Designing a minibinder for a ThiS family protein

The starting design is a helical minibinder of 93 residues that lies across strands and loops of its target, a ThiS family protein from unclassified Deltaproteobacteria. All structures and binding effects described here are computed predictions, not laboratory measurements.

Target sequence: MAEVNIQGIFGNRFLREKFILNLKEGVSIKEVFSKIDSHLKIKFFKKNLKGLSGGIVILVNGQPVRSPSESDISIKDDDQISILRVIAGG

Starting design: DLYSEETIRGLVDVLRDFVRQYGAERFREIFRFIAREDAGEKLERAFRQLRREAVRELRFDPNLSPEERRLLEQIIEILADVLYEMRERRRRQ

Structure prediction before any mutation:
Amino acid sequence: MAEVNIQGIFGNRFLREKFILNLKEGVSIKEVFSKIDSHLKIKFFKKNLKGLSGGIVILVNGQPVRSPSESDISIKDDDQISILRVIAGG
Amino acid sequence: DLYSEETIRGLVDVLRDFVRQYGAERFREIFRFIAREDAGEKLERAFRQLRREAVRELRFDPNLSPEERRLLEQIIEILADVLYEMRERRRRQ
Repeated sequence: MAEVNIQGIFGNRFLREKFILNLKEGVSIKEVFSKIDSHLKIKFFKKNLKGLSGGIVILVNGQPVRSPSESDISIKDDDQISILRVIAGG
Repeated sequence: DLYSEETIRGLVDVLRDFVRQYGAERFREIFRFIAREDAGEKLERAFRQLRREAVRELRFDPNLSPEERRLLEQIIEILADVLYEMRERRRRQ
């Protein structure tokens, strides 16, 4: 099962969430973003696809990914995804 | 200040966890990139507030372990470097 760790400021809230996603097959980071929104019952990650350019740090197994739209990365069972954001409006 | 006292303390904790897990050089690379992509005043304010809180904790928290002190020192140094680069870039514009 893929582990997701979310820390920082998302939609004017400070979040520190760690949870598990059950992934049958490899999925894109964009799909993972949709699943995160569903899990947290929010509408943030679907709207924020610029990744680092939008101030969202994405690490897959410790390796940085520039944006969710980069298609070379498939998230599999046992992957670890860490997402960090320290920028938010006041 | 951009963030409440509780929020900024939480964010410093997040940064310590990040540096502990991924290392100071990864933190530097990523935060330099973010600062280059977004040279806005909100980002600079956020980084200043983070650095200020990290300094406060380093100076006044009596319960820091040696590891925690090292992590805060790294965060302070890197944020100072990134802030300097942001200010120099803005001055040229």

Residues belong to the binder unless marked as the target's. Tyr3, in a loop, hydrogen-bonds to the backbone of target Val86 and Ala88. Along helix 1, Leu11, Val14, Phe18 and Tyr22 cover a largely hydrophobic surface that includes target Ile9, Phe14, Leu59 and Leu84, while Asp17 forms a salt bridge with target Arg16. Helix 2 runs from Arg26, beside target Gly62, to Phe33, Ile34 and Glu37, around target Leu52 and Ser53.

What does L15M/E37R do to the starting design?

Prediction: The pair is computed to be unfavorable. Leu15 in helix 1 originally grazes target Val86, and Glu37 hydrogen-bonds to target Ser53. Arginine might be repelled by nearby target Arg66, but the candidate cannot be placed reliably enough to tell.

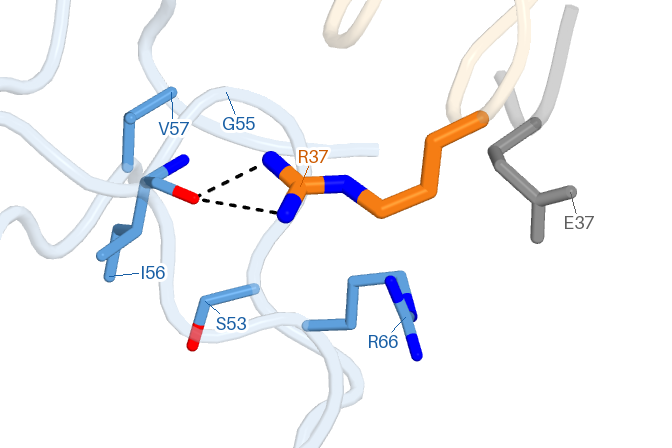
E37R is shown with the old side chain in gray, the new one in orange, and target residues including Ser53 and Arg66 in blue. Here and below, any dashes link polar atoms that lie close in one sampled model; the description keeps to bonds found in a majority of the models.

How does E37M/K42D fare?

Prediction: It is predicted to impair binding. Met37 only brushes target Ser53, without glutamate's hydrogen bond. In helix 3, Asp42 gives up lysine's light contact with the target's tail, Ala88 to Gly90, and elsewhere Arg26 leaves target Pro64. Either mutation could be responsible.

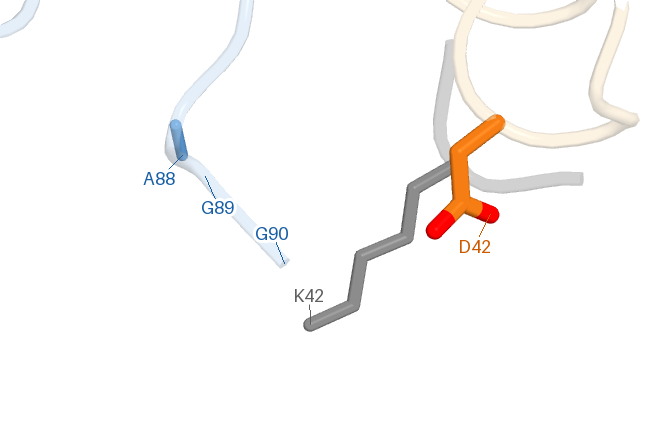
K42D is shown beside target Ala88, Gly89 and Gly90.

What happens with F33N/A46M?

Prediction: Predicted affinity decreases sharply, and no dependable bound structure emerges. Phe33 rests against target Leu52 and Arg66, a surface that small, polar asparagine may cover poorly. Ala46 in helix 3 has no lasting target contact, so a larger residue there might act through the binder's own packing.

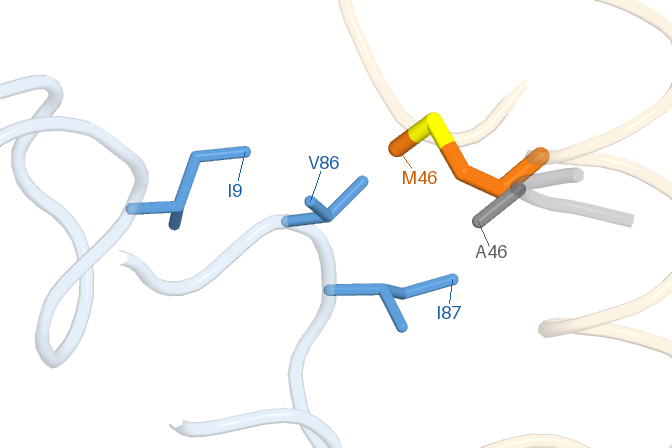
A46M is shown with target Ile9, Val86 and Ile87.

What is the effect of Y22F/E37V?

Prediction: This candidate is predicted to be deleterious. Phe22 keeps tyrosine's contacts with target Leu59 and Gly62 and adds target Ser82, but Val37 no longer reaches target Ser53. Ile30 and Ile34 gain hydrophobic contacts, while Arg26 loses target Pro64. The extra packing apparently does not make up for the polar groups removed.

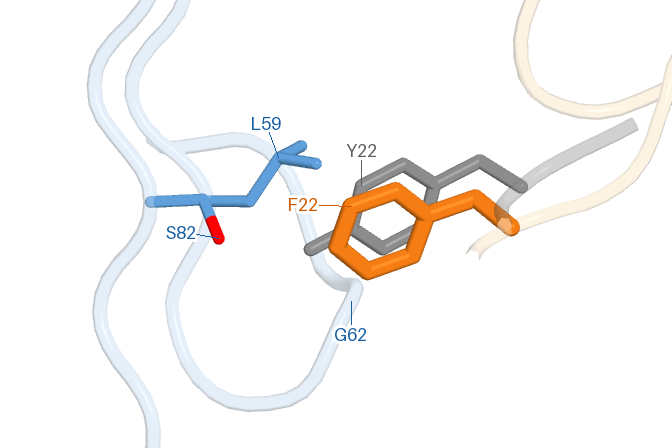
Y22F appears with target Leu59, Gly62 and Ser82.

How does the design respond to R26Q/I34M?

Prediction: These helix 2 mutations are predicted to improve binding. Gln26 keeps the hydrogen bond to the backbone of target Gly62, though not arginine's contact with target Pro64. Position 34 shifts from target Leu52 to target Gly55, and Leu50 now meets target Val86. Flexible methionine may fit this target loop better than branched isoleucine, but the two effects cannot be separated. Both mutations are carried forward in the best design so far.

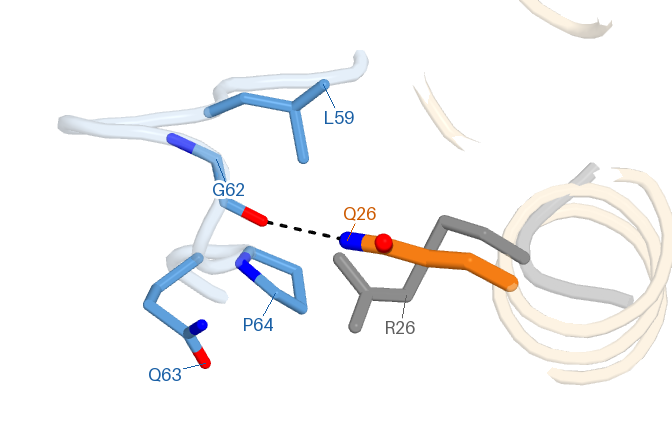
R26Q is shown near target Leu59, Gly62 and Pro64.

What follows from adding V14F/K42M?

Prediction: The combination is computed to be strongly unfavorable. Val14 sits among target Gln7, Phe14, Arg16 and Leu84, where an aromatic ring may be too bulky, and Lys42 skims the target's tail. Crowding remains a guess because the candidate's position on the target is uncertain.

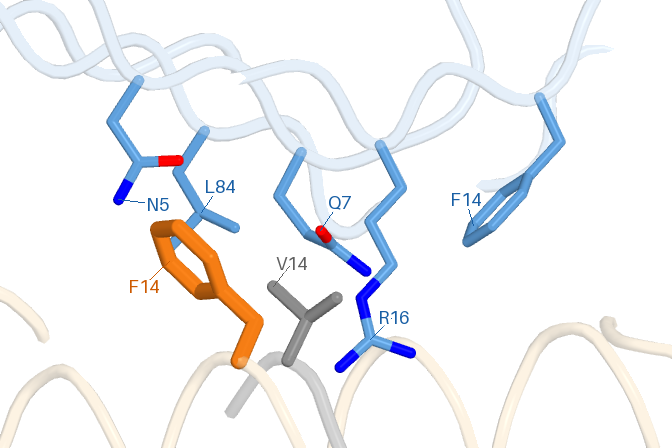
V14F is shown among target Gln7, Phe14, Arg16 and Leu84.

And what about V14A/F33M?

Prediction: Predicted affinity increases. Of their predecessors' contacts, Ala14 keeps only target Gln7 and Met33 only target Leu52. Phe18 gains target Gln7, Ser82 and Ile83, while Leu11 and Leu50 leave target Val86 and Glu37 loses its hydrogen bond to target Ser53. Less bulk may let the helices settle differently against the strands. Both mutations join R26Q/I34M in the best design so far.

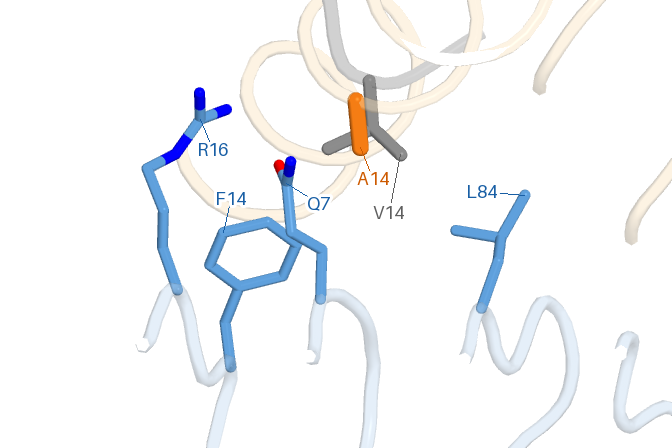
V14A appears with target Gln7, Phe14, Arg16 and Leu84.

What does D13E/M33F do?

Prediction: It is predicted to impair binding severely. In helix 1, the longer Glu13 turns a faint contact with target Arg16 into a salt bridge, and Phe33 regains target Arg66. Phe18, however, trades its newly gained contacts for target Val57. The added salt bridge may count for less than the overall seating of the helices.

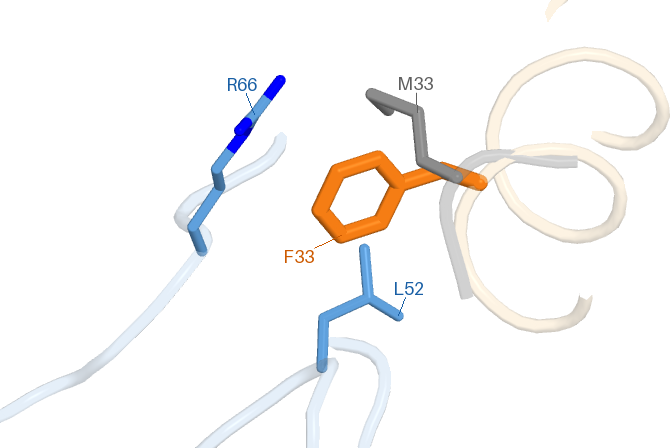
M33F is shown beside target Leu52 and Arg66.

How does D17N/M33F compare with the best design so far?

Prediction: Predicted affinity decreases greatly. Uncharged Asn17 exchanges the salt bridge with target Arg16 for a hydrogen bond to target Gln7, although Asp13 takes over the bridge. Phe33 again adds target Arg66, and Phe18 loses target Gln7 and Ile83. The missing charge, the returning ring or both could be at fault.

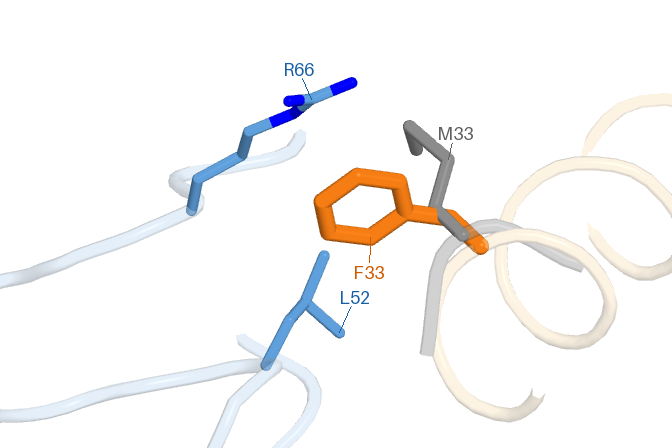
M33F appears with target Leu52 and Arg66.

What comes of F18L/M33F?

Prediction: This pair is predicted to be highly deleterious. Phe18 spans target Gln7, Ser82, Ile83 and Leu84, whereas Leu18 reaches only the last, suggesting that the strands suit a broad ring. Position 33 also moves from target Leu52 to target Pro64 and Arg66, and Phe27 loses target Val57 and Leu84, so the disturbance extends beyond helix 1.

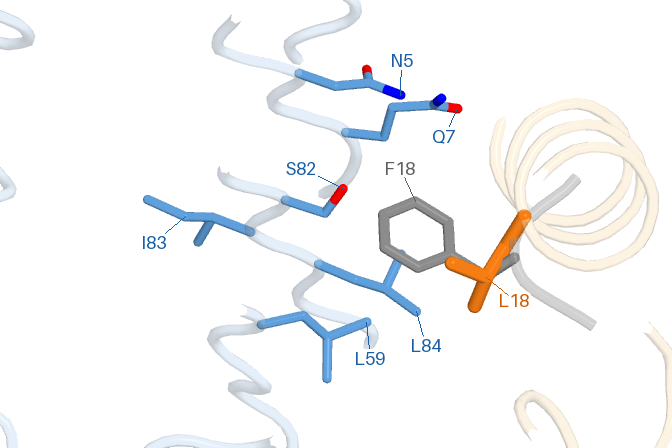
F18L is shown with target Gln7, Ser82, Ile83 and Leu84.

What is expected of L11Y/A14D?

Prediction: It is computed to be very unfavorable, with no trustworthy placement on the target. Leu11 lies against target Ile9 and Phe14, and Ala14 against target Gln7. A bulky tyrosine and a charged aspartate are probably hard to bury on this face of helix 1.

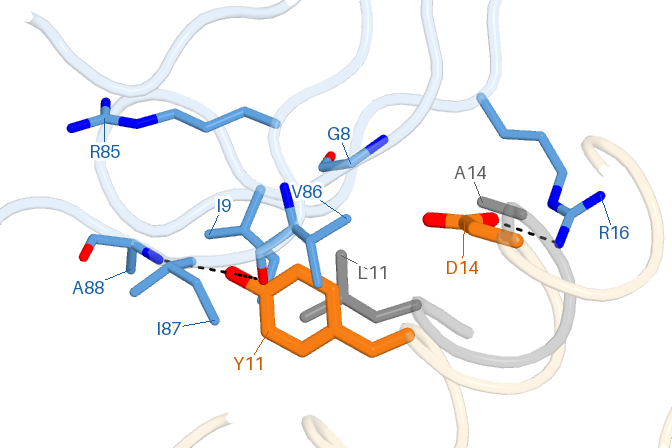
L11Y/A14D is shown with target residues including Ile9, Arg16 and Val86.

How does L11Y/K42D turn out?

Prediction: Predicted affinity again decreases steeply. Tyrosine may crowd the site leucine fills at target Ile9 and Phe14, while aspartate reverses the charge of a lysine that skirts target Ile87 to Gly89. The modelled complex is too uncertain to show which matters.

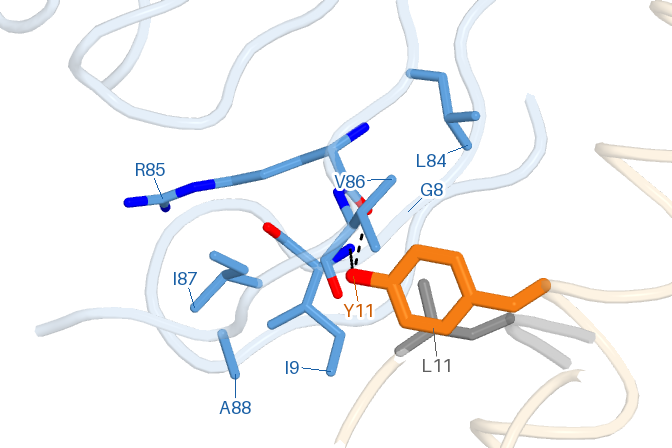
L11Y appears near target Gly8, Ile9 and Val86.

What changes with T7Q/E29R?

Prediction: The candidate is predicted to be beneficial. Gln7 in helix 1 touches target Ile9, as threonine does, and position 29 in helix 2 has no persistent target contact before or after. Phe18 shifts from target Gln7 and Ser82 toward target Val57, and Tyr3 loses its hydrogen bond to target Ala88. These contacts do not explain the gain. Both mutations are kept in the best design so far.

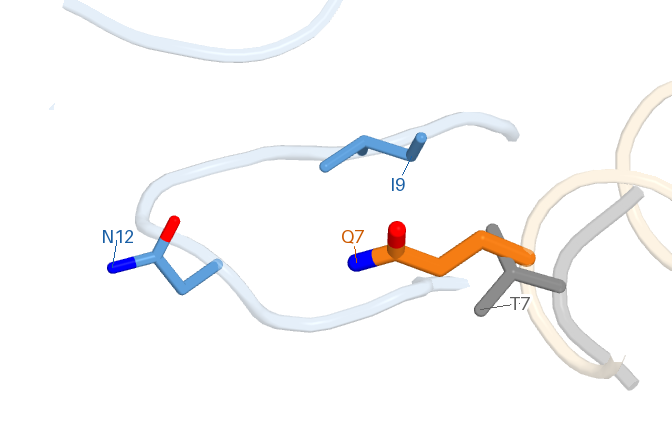
T7Q is shown beside target Ile9 and Asn12.

What does M33F/K42R do in this setting?

Prediction: It is predicted to impair binding greatly. Phe33 contacts target Leu52 as methionine does, and Leu43 gains target Ile87. Lys42 now hydrogen-bonds to the backbone of target Ala88, but arginine in its place only grazes the tail. That lost bond may contribute, as may the ring.

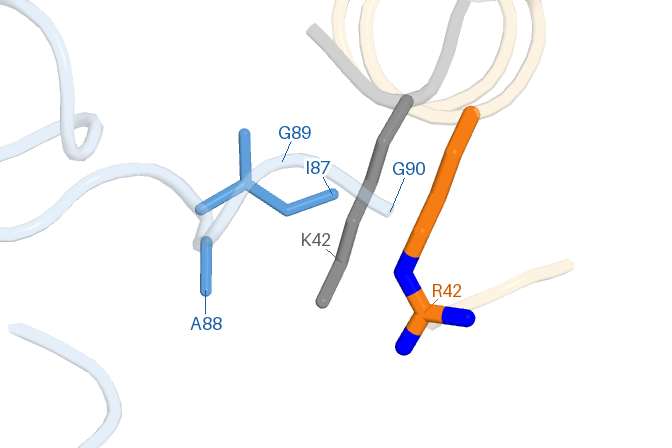
K42R is shown along target Ile87, Ala88, Gly89 and Gly90.

And M33F/N63G?

Prediction: This candidate is computed to be strongly unfavorable. Phe33 touches target Arg66 as well as target Leu52, while Glu37 loses its packing against that arginine. Loop position 63 makes no sustained target contact either way. This casts suspicion on the ring, although glycine could also loosen the binder.

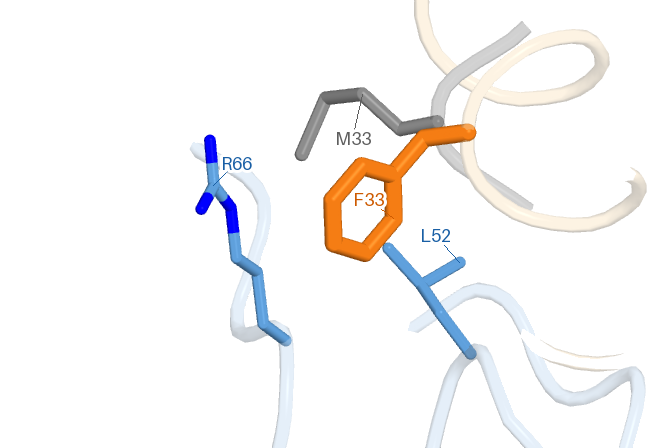
M33F is drawn next to target Leu52 and Arg66.

What is the outcome of E37L/K42E?

Prediction: Predicted affinity decreases. Leu37 still lies against target Leu52 and Ser53 but cannot make the salt bridge that Glu37 now forms with target Arg66. Glu42 meets target Ile87 and bonds to the target backbone at Gly89 instead of Ala88. A preference for an acid at position 37 would fit all the replacements tried there.

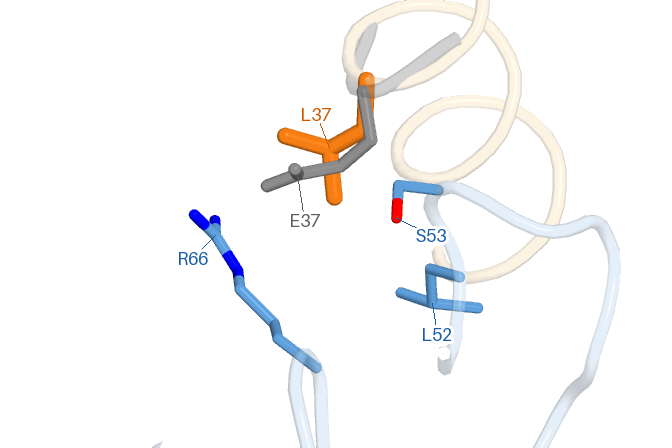
E37L is shown with target Leu52, Ser53 and Arg66.

How does D17N/M33F behave with T7Q/E29R in place?

Prediction: It is again predicted to be highly deleterious. Asn17 loses the salt bridge to target Arg16 and scarcely reaches target Gln7. Phe33 makes only weak contact with target Leu52 and Arg66, and Glu37 loses its bridge to the latter. Weaker charge pairing on both helices plausibly contributes.

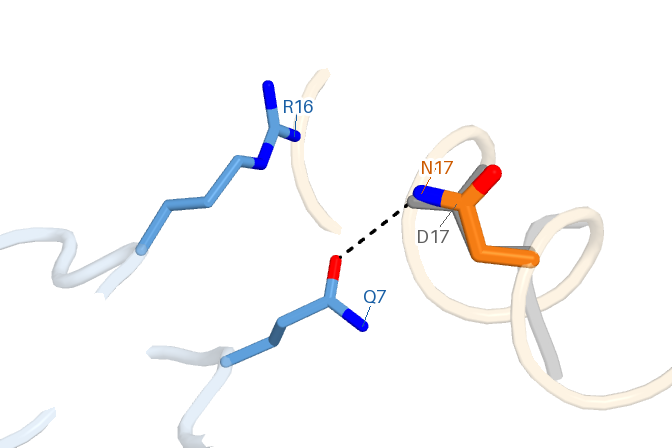
D17N appears beside target Gln7 and Arg16.

What happens with G10L/L11R?

Prediction: These helix 1 mutations are predicted to impair binding severely. Leu10, like glycine, only brushes the target. Arg11 keeps target Ile9, loses target Phe14 and hydrogen-bonds to the backbone of target Val86. Tyr3 loses its own bond there and its contact with target Ile9, bonding to target Ala88 instead. Arginine may therefore displace a useful neighbour while bringing charge into a hydrophobic site.

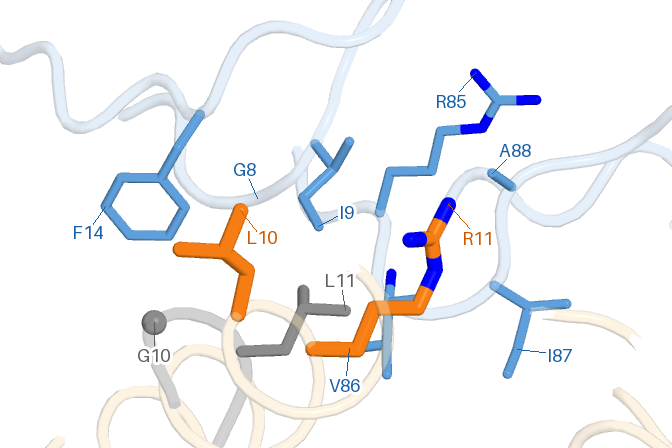
G10L/L11R is shown with target Ile9, Phe14 and Val86.

The best design overall carries T7Q/V14A/R26Q/E29R/F33M/I34M. It is predicted to bind far better than the starting design, and its interface is modelled with confidence.

Final design: DLYSEEQIRGLVDALRDFVRQYGAEQFRRIFRMMAREDAGEKLERAFRQLRREAVRELRFDPNLSPEERRLLEQIIEILADVLYEMRERRRRQ

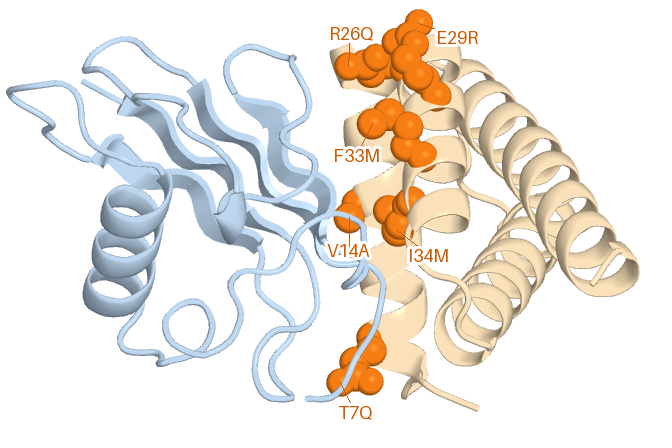
The final complex is shown with the target in pale blue, the binder in pale orange, and side chains that differ from the start as orange spheres.

What does this target want from a binder? Because the mutations come in pairs, preferences at single positions are inferences. The predictions favor a hydrophobic centre: Leu11 against target Ile9 and Phe14, aromatic Phe18 and aliphatic Ile30 over target Val57 and Leu59, Tyr22 at target Leu59 and Ser82, and Phe31 at target Val86. They also favor small alanine at position 14 and flexible methionines at 33 and 34, by target Leu52.

Around that centre, the predictions favor acidic Asp17 and Glu37 opposite target Arg16 and Arg66, with Tyr3, Gln26 and Lys42 hydrogen-bonding to the target backbone at Val86, Gly62 and Ala88, respectively. They argue against restoring phenylalanine at 33, placing tyrosine or arginine at 11, adding bulk or charge at 14, shrinking Phe18, and replacing Lys42 or either acid.